Designing a minibinder against a PadR-family transcription regulator

This site posed a problem of mixed chemistry. Aromatic rings, which tend to favor burial, lay among acidic and basic side chains, which are costly to take out of water unless they find a partner. The surface spanned helices, strands and a loop of the PadR N-terminal domain-containing protein, a transcription regulator from Candidatus Izimaplasma.

Target sequence: MKQFTKQIKKGLLELVILKLLNDEDLYGYSLIQKVKEKSNNSLDIKDGTLYPILYRLEDSNMIESYWEQIDTTRSKPRKYYKITDNGKTGLNDMLDEYLEISKGINLILNSEVNNNDL

Starting binder, 94 residues: SELEDRLAPETARILVRKHARRILRAESHEEIDRQLREIFLALEDNEVDTDDPEEQAKQAAIAAALKSLKYAFFELAPLDTLKRKARRLIKAAQ

The predicted pose of the binder on its target:
Amino acid sequence: MKQFTKQIKKGLLELVILKLLNDEDLYGYSLIQKVKEKSNNSLDIKDGTLYPILYRLEDSNMIESYWEQIDTTRSKPRKYYKITDNGKTGLNDMLDEYLEISKGINLILNSEVNNNDL
Amino acid sequence: SELEDRLAPETARILVRKHARRILRAESHEEIDRQLREIFLALEDNEVDTDDPEEQAKQAAIAAALKSLKYAFFELAPLDTLKRKARRLIKAAQ
């Protein structure tokens, strides 16, 4: 695995997962599938990456979990994750910070100093 | 550091065995959940990339055993089933 890719993903995956849970309650497998689907296959996360993120988000009270109510038409219960009100506030703050930092980074990376002077 | 990188795989295996052994004594799914958390965090905290085929095989064995235990836990499998899978994880982490 490329070291740079690993470092970039660590902080951004918390934002991504929290955003997805703001849209709907999800369980672990569905989270992995949603990340892959919504990123157009650009992000492919594994259990070893996902669950530490979920545990940290739970420990910070940004998400909570519950077991799916078992009914007779289902074979397996699921542990779902749900964003909390604290998590919604945190998501908004993280998104604002990401967008502001991303703009700054893009100004530098896409700098066309000589071209912009034309 | 290079010393921390050389010791991290053994540290991870020690911690995985420690918490998996606590699963063998657990009396509730909540106790097992707490130990699973510690196992996942220990593996993250001690993660190192390696080209060593022997180390890669050990890490793959732990990952497979942990995956089997995790899926059984999230299906609310009986404690005996979870403990059997924890024994397999301990063996993989030797």
């Amino acid at each position: 695995m490329k070291q740079f890719t690993k470092q970039i993903k660590k902080g951004l995956l918390e934002l991504v997962i929290l955003k997805l849970l703001n849209d709907e309650d999800l369980y672990g497998y569905s989270l992995i599938q949603k990340v892959k689907e919504k990123s157009n296959n650009s992000l492919d996360i594994k259990d070893g990456t996902l669950y530490p993120i979920l545990y940290r988000l739970e420990d910070s009270n940004m998400i909570e979990s519950y077991w799916e109510q078992i009914d007779t038409t289902r074979s397996k219960p699921r542990k779902y994750y749900k964003i909390t009100d604290n998590g919604k506030t945190g998501l908004n703050d993280m998104l604002d910070e990401y967008l502001e930092i991303s703009k700054g980074i893009n100004l530098i990376l896409n700098s066309e100093v000589n071209n912009n002077d034309l | 550091s290079e010393l921390e990188d050389r010791l991290a795989p053994e540290t991870a295996r020690i911690l995985v065995r420690k918490h998996a052994r606590r699963i063998l004594r657990a009396e509730s799914h909540e106790e097992i959940d707490r130990q699973l958390r510690e196992i996942f965090l220990a593996l993250e905290d001690n993660e190192v990339d390696t080209d060593d085929p022997e180390e890669q095989a050990k890490q793959a064995a732990i990952a497979a055993a942990l995956k089997s235990l995790k899926y059984a836990f999230f299906e609310l499998a009986p404690l005996d089933t979870l403990k059997r899978k924890a024994r397999r994880l301990i063996k993989a982490a030797q």

Nothing was measured experimentally; all structures and binding effects were computational predictions. Each round altered the baseline, meaning the best design so far. The first baseline was the starting binder, which could not be placed on the target with confidence.

Round 1. When Glu47→Gly was introduced, the predicted verdict for binding was impairment. The substitution removed a negative charge from a binder loop and allowed the backbone more freedom. Neither version had a reliable pose, so contacts could not explain the decline. Glu47 was retained.

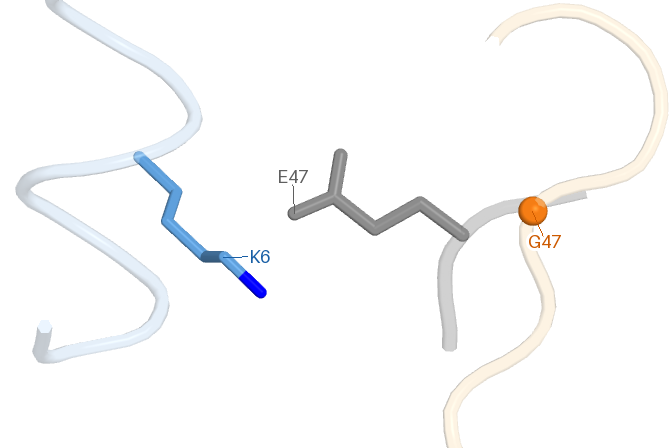
Glu47→Gly near target Lys6, with the old side chain in gray, the new one in orange and target residues in blue. Each close-up shows one of several predicted models, with close polar atoms joined by dashes; a bond that most other predictions lack is treated as absent in the text.

Round 2. The modelled grip of the Glu47→Lys/Tyr71→Lys variant on the target loosened. One substitution reversed the loop's charge, and the other replaced a ring in the binder's helix 3 with a flexible cation. The placement remained uncertain and the two effects were inseparable. Both substitutions were discarded.

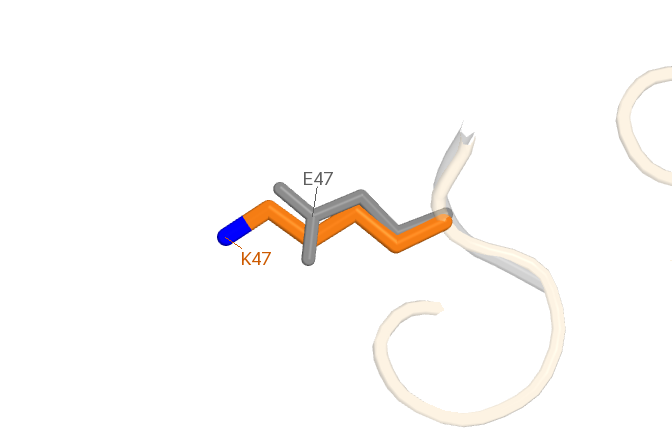
Glu47→Lys, with the old binder laid onto the new pose and no target residue close enough to be drawn.

Round 3. Owing to Leu41→Phe, the predicted complex strengthened greatly. With leucine at this helix 2 position there had been no dependable pose; now the phenyl ring lay against target Pro52, Tyr55 and Arg56. A broad, flat side chain probably covered this helical patch better than a branched one, giving the binder an anchor. The variant became the baseline.

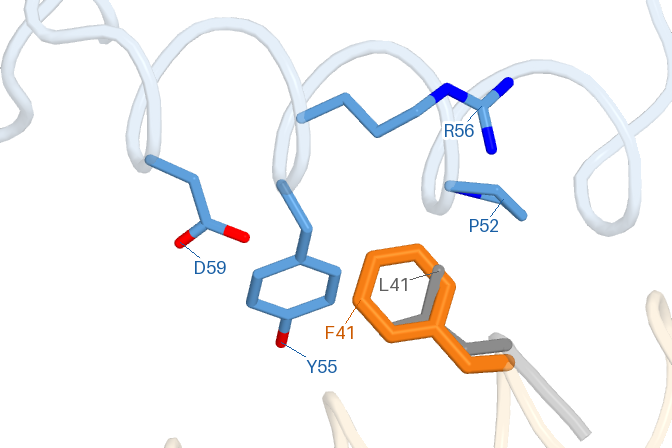
Leu41→Phe with target Pro52, Tyr55, Arg56 and Asp59.

Round 4. I'd call Glu75→Arg a heavy loser for predicted binding. In helix 3, the glutamate had rested against target Lys76 and formed salt bridges with it and Arg78. With arginine, the binder no longer docked convincingly, plausibly because a positive charge now faced a positive stretch of the target. Glu75 stayed.

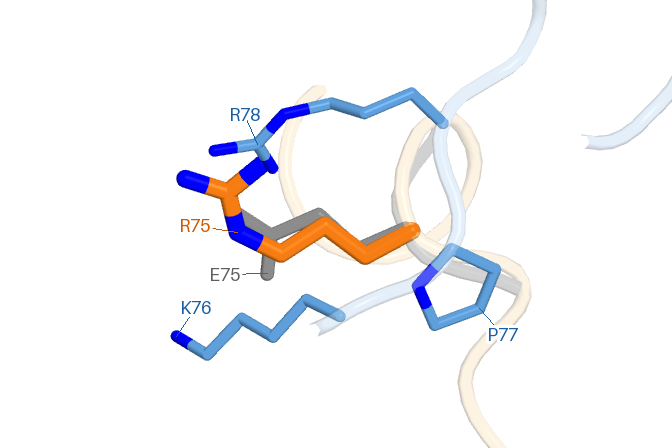
Glu75→Arg laid onto the earlier design's pose, with target Lys76, Pro77 and Arg78.

Round 5. Predicted affinity for the Phe73→Gln variant stayed about the same. The helix 3 ring had leaned on target Trp67, whereas glutamine found no lasting partner. Elsewhere, binder Phe40 reached target Asp47 and Gly48, and binder Phe74 gained a backbone hydrogen bond to Trp67, while binder Glu47 lost its salt bridge to target Lys6. Such shifts may have balanced out, leaving the ring dispensable. The baseline was unchanged.

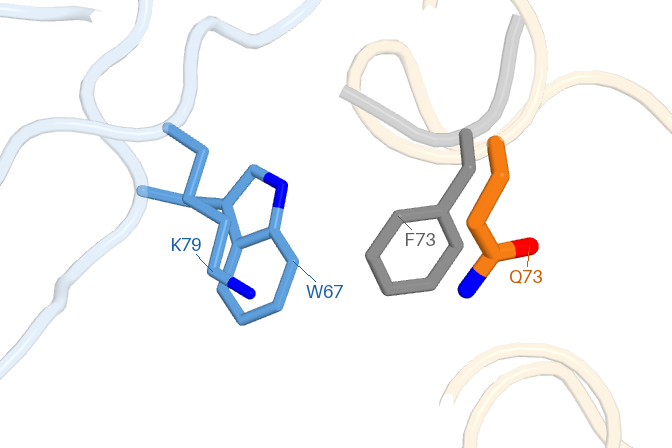
Phe73→Gln with target Trp67 and Lys79.

Round 6. The binder bearing Phe40→Ala/Leu76→Asp was predicted to stick far worse than the baseline. Phe40, in helix 2, had covered target Tyr51, Pro52 and Tyr55, while Leu76, in the loop after helix 3, had nestled against target Trp67 and Pro77. The variant had no trustworthy pose. Shrinking the ring and charging the leucine site could each have spoiled nonpolar packing, and neither change was kept.

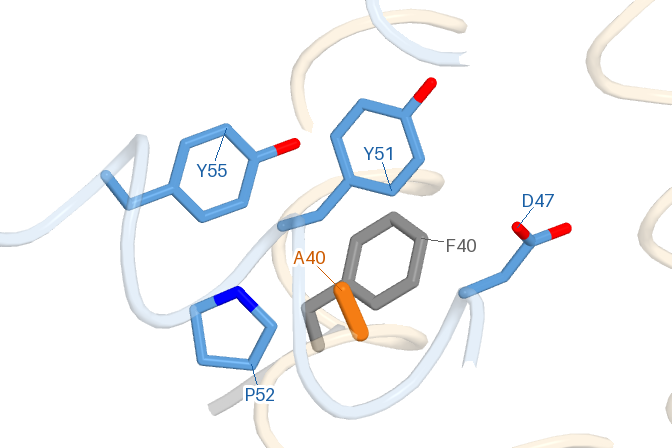
Phe40→Ala with target Asp47, Tyr51, Pro52 and Tyr55.

Round 7. With Arg37→Met/Glu44→Asp in helix 2, the computed verdict was severe impairment. Methionine preserved the arginine's packing on target Tyr55 but lost its salt bridge to Asp59. Aspartate preserved the glutamate's contacts with target Pro52 and Arg56 and added a salt bridge to Lys10. The missing Asp59 pairing was a reasonable suspect, although the shorter acid might also have fitted less well. The pair was rejected.

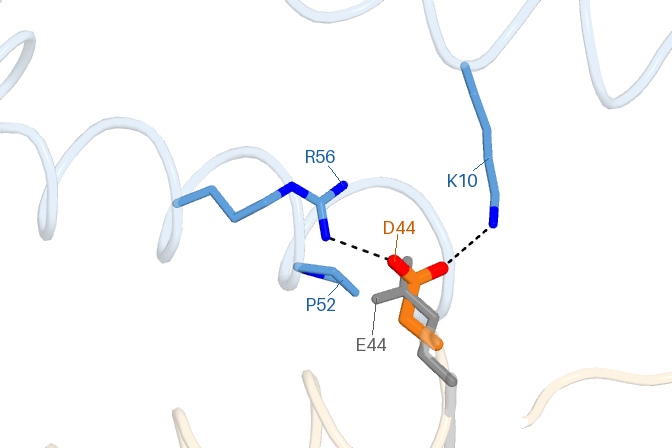
Glu44→Asp with target Lys10, Pro52 and Arg56.

Round 8. The predicted grip of the Phe41→Trp/Phe73→His variant tightened. Tryptophan kept the phenylalanine's contacts with target Pro52, Tyr55 and Arg56, extended to Asp59, and hydrogen-bonded to the Pro52 backbone. His73 only grazed target Trp67, where Phe73 had packed. The larger indole, with an NH donor that a phenyl ring lacks, offered the likelier explanation, but it was not tested alone. Both substitutions entered the baseline.

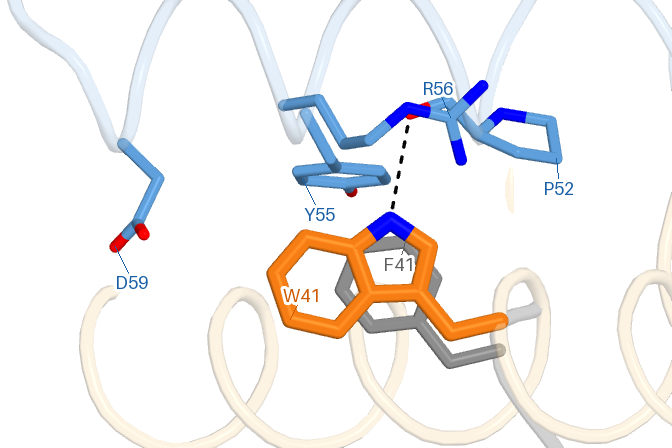
Phe41→Trp with target Pro52, Tyr55, Arg56 and Asp59.

Round 9. Owing to Glu47→Met/Glu75→Met, the modelled complex weakened sharply. In this baseline, binder Glu47 only brushed target Lys6, while Glu75 packed and formed a salt bridge with target Lys76. Methionine offered similar length without charge, and the pose became uncertain. This fitted a preference for acids near those lysines, without showing which mattered more. Both glutamates remained.

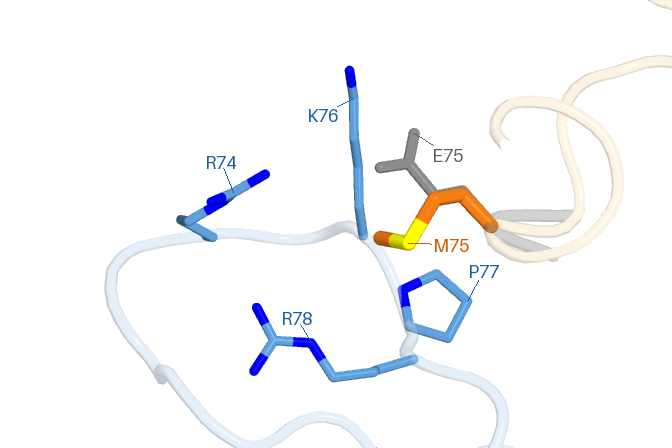
Glu75→Met laid onto the earlier design's pose, with target Arg74, Lys76, Pro77 and Arg78.

Round 10. I'd call Phe74→Asp a winner for predicted binding. The helix 3 phenylalanine had contacted target Tyr51 and Lys79, with a backbone hydrogen bond to Trp67. Aspartate still lay against Lys79, and their two backbones now shared a hydrogen bond. Binder Lys67 also took over from Lys70 as the salt-bridge partner of target Asp47, and binder Phe40 reached target Gly48. A small acid may have seated the helix better beside this basic strand, although Asp74 formed no salt bridge itself. It was carried forward.

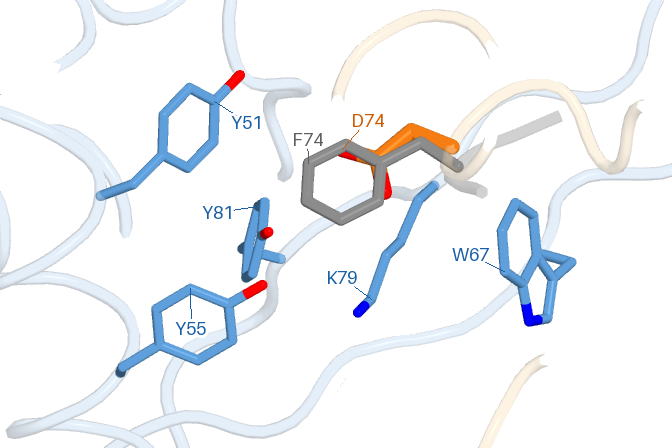
Phe74→Asp with target Tyr51, Tyr55, Trp67, Lys79 and Tyr81.

Round 11. Predicted affinity for the Lys18→Ile variant was essentially unchanged. Neither side chain at this helix 1 position made persistent contact with the target, which probably explained why trading a charge for a hydrophobic group mattered so little. The baseline kept Lys18.

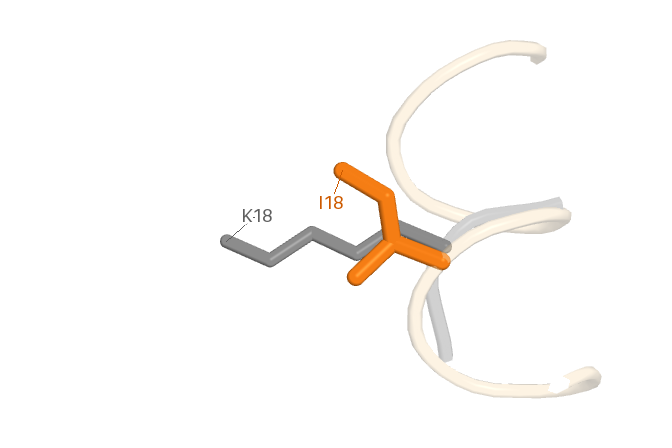
Lys18→Ile, with no target residue close enough to be drawn.

Round 12. The binder bearing Arg37→Tyr/Asp74→Gly was expected to stick much less well than the baseline. Arg37 had engaged target Tyr55 and Asp59, and Asp74 had engaged target Lys79, but the variant could not be docked reliably. Tyrosine could not supply the salt bridge, and glycine may have destabilized the end of helix 3. Either could have contributed, and both were dropped.

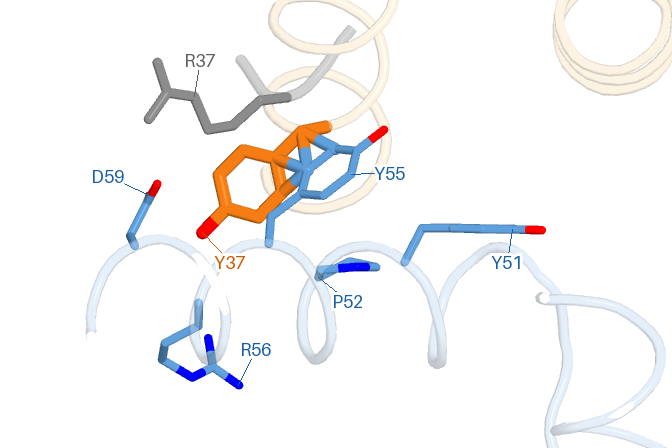
Arg37→Tyr with target Tyr51, Pro52, Tyr55, Arg56 and Asp59.

Round 13. When Leu36→Tyr/Asp74→Leu was introduced, the predicted verdict was major impairment. Leu36, in helix 2, had made only glancing contact with target Tyr55, while Asp74 had lain against target Lys79. No convincing pose survived. The added ring may have crowded the interface, or leucine may have suited the lysine's surroundings less well than aspartate. The baseline stood.

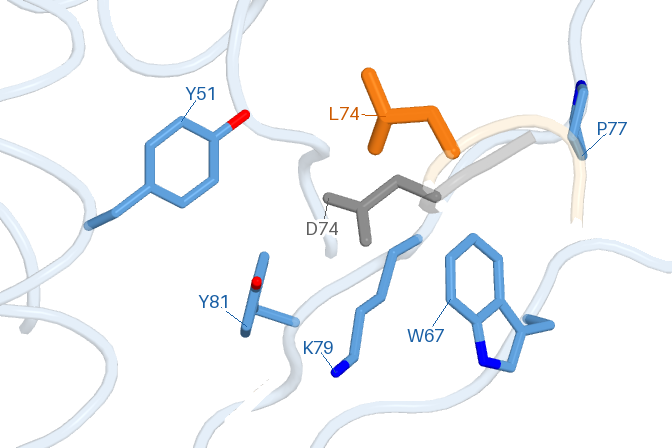
Asp74→Leu with target Tyr51, Trp67, Pro77, Lys79 and Tyr81.

Round 14. The computed grip of the Leu36→Tyr/Leu76→Ile variant loosened greatly. Tyr36 packed and hydrogen-bonded with target Tyr55, which leucine had scarcely reached, but binder Asp33 lost its hydrogen bond to that residue and its salt bridge to target Lys79. Ile76 kept the leucine's contact with target Trp67 but not Pro77. New contacts had apparently come at the expense of more useful ones. Tyr36 fell under suspicion for appearing in both this setback and the previous one, though never alone. Neither substitution was adopted.

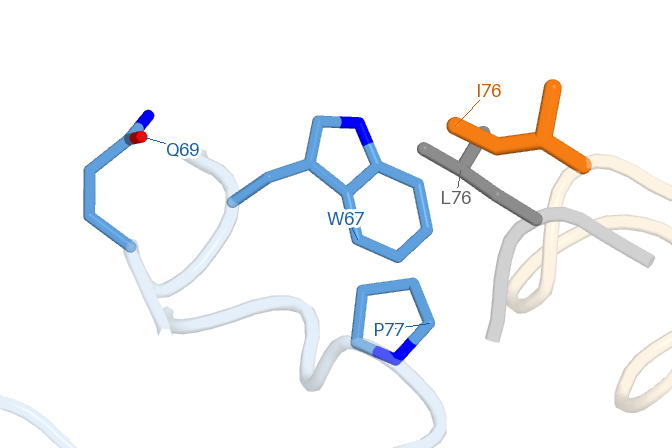
Leu76→Ile with target Trp67, Gln69 and Pro77.

Round 15. With His73→Tyr, the predicted complex stayed about as strong as before. In this comparison both rings rested on target Trp67. Binder Arg37 gained a salt bridge to target Glu58, while the hydrogen bonds from binder Asp33 and Trp41 to the target disappeared. Like the glutamine result, this suggested that position 73 was tolerant. His73 remained.

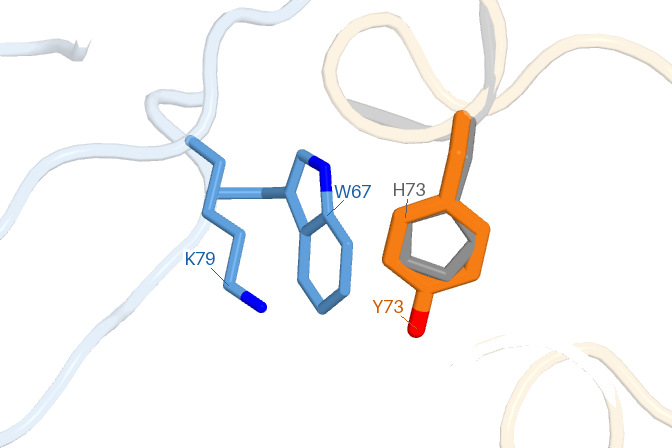
His73→Tyr with target Trp67 and Lys79.

Round 16. I'd call Leu76→Gly a loser for predicted binding. Leucine had packed against target Trp67 and Pro77, and glycine hardly reached either. This single substitution supported the inference that the binder loop needed a nonpolar side chain shaped to meet both rings. Leu76 was kept.

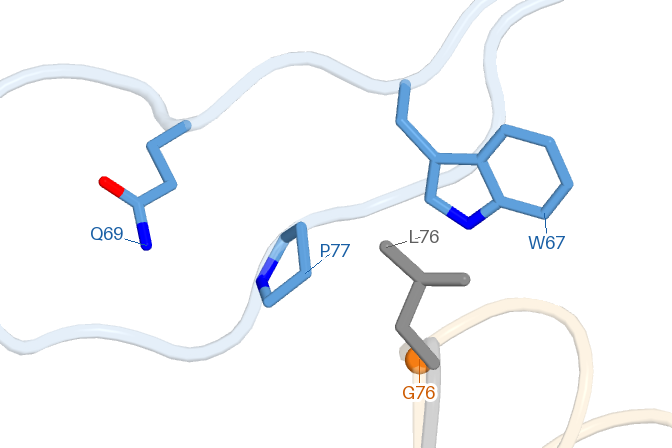
Leu76→Gly with target Trp67, Gln69 and Pro77.

The best design overall came from round 10 and carried Leu41→Trp/Phe73→His/Phe74→Asp relative to the start. It had a confidently modelled interface and was predicted to bind far better than the starting binder.

Final sequence: SELEDRLAPETARILVRKHARRILRAESHEEIDRQLREIFWALEDNEVDTDDPEEQAKQAAIAAALKSLKYAHDELAPLDTLKRKARRLIKAAQ

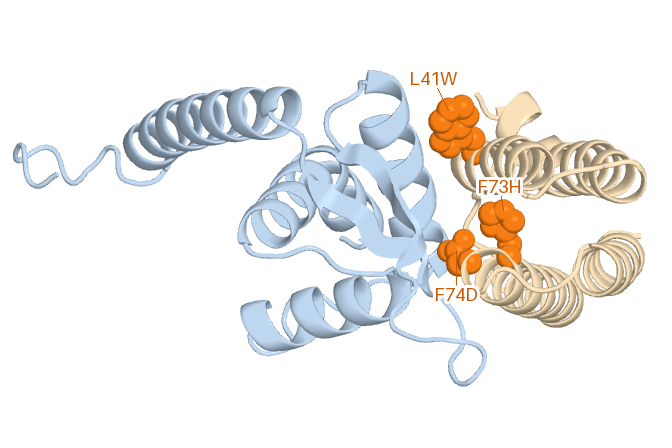
The whole final complex, with the target in pale blue, the binder in pale orange and side chains that differ from the start as orange spheres.

The predictions favored a large aromatic at binder position 41, lying over target Pro52, Tyr55 and Arg56, with Phe40 beside it on Gly48, Tyr51, Pro52 and Tyr55. Charged partners bordered this center: binder Arg37 met target Asp59, Glu44 met Arg56, and Glu47 and Asp49 met Lys6. Binder Asp33 engaged target Tyr55 and Lys79, despite lying near the like-charged Glu58. In helix 3, Lys67 and Tyr71 held target Asp47, while Lys70 met Tyr51 and Tyr55. Many of these roles rested on modelled contacts or paired substitutions only.

Along the target's strands and loop, the predictions favored aspartate at binder position 74 beside Lys79, glutamate at 75 beside Lys76, and leucine at 76 against Trp67 and Pro77. Positions 18 and 73 tolerated the changes tried. The clearest things to avoid were a positive charge at 75 and glycine at 47 or 76. With less certainty, the predictions also argued against shrinking Phe40, removing the charge of Arg37 or placing tyrosine at 36.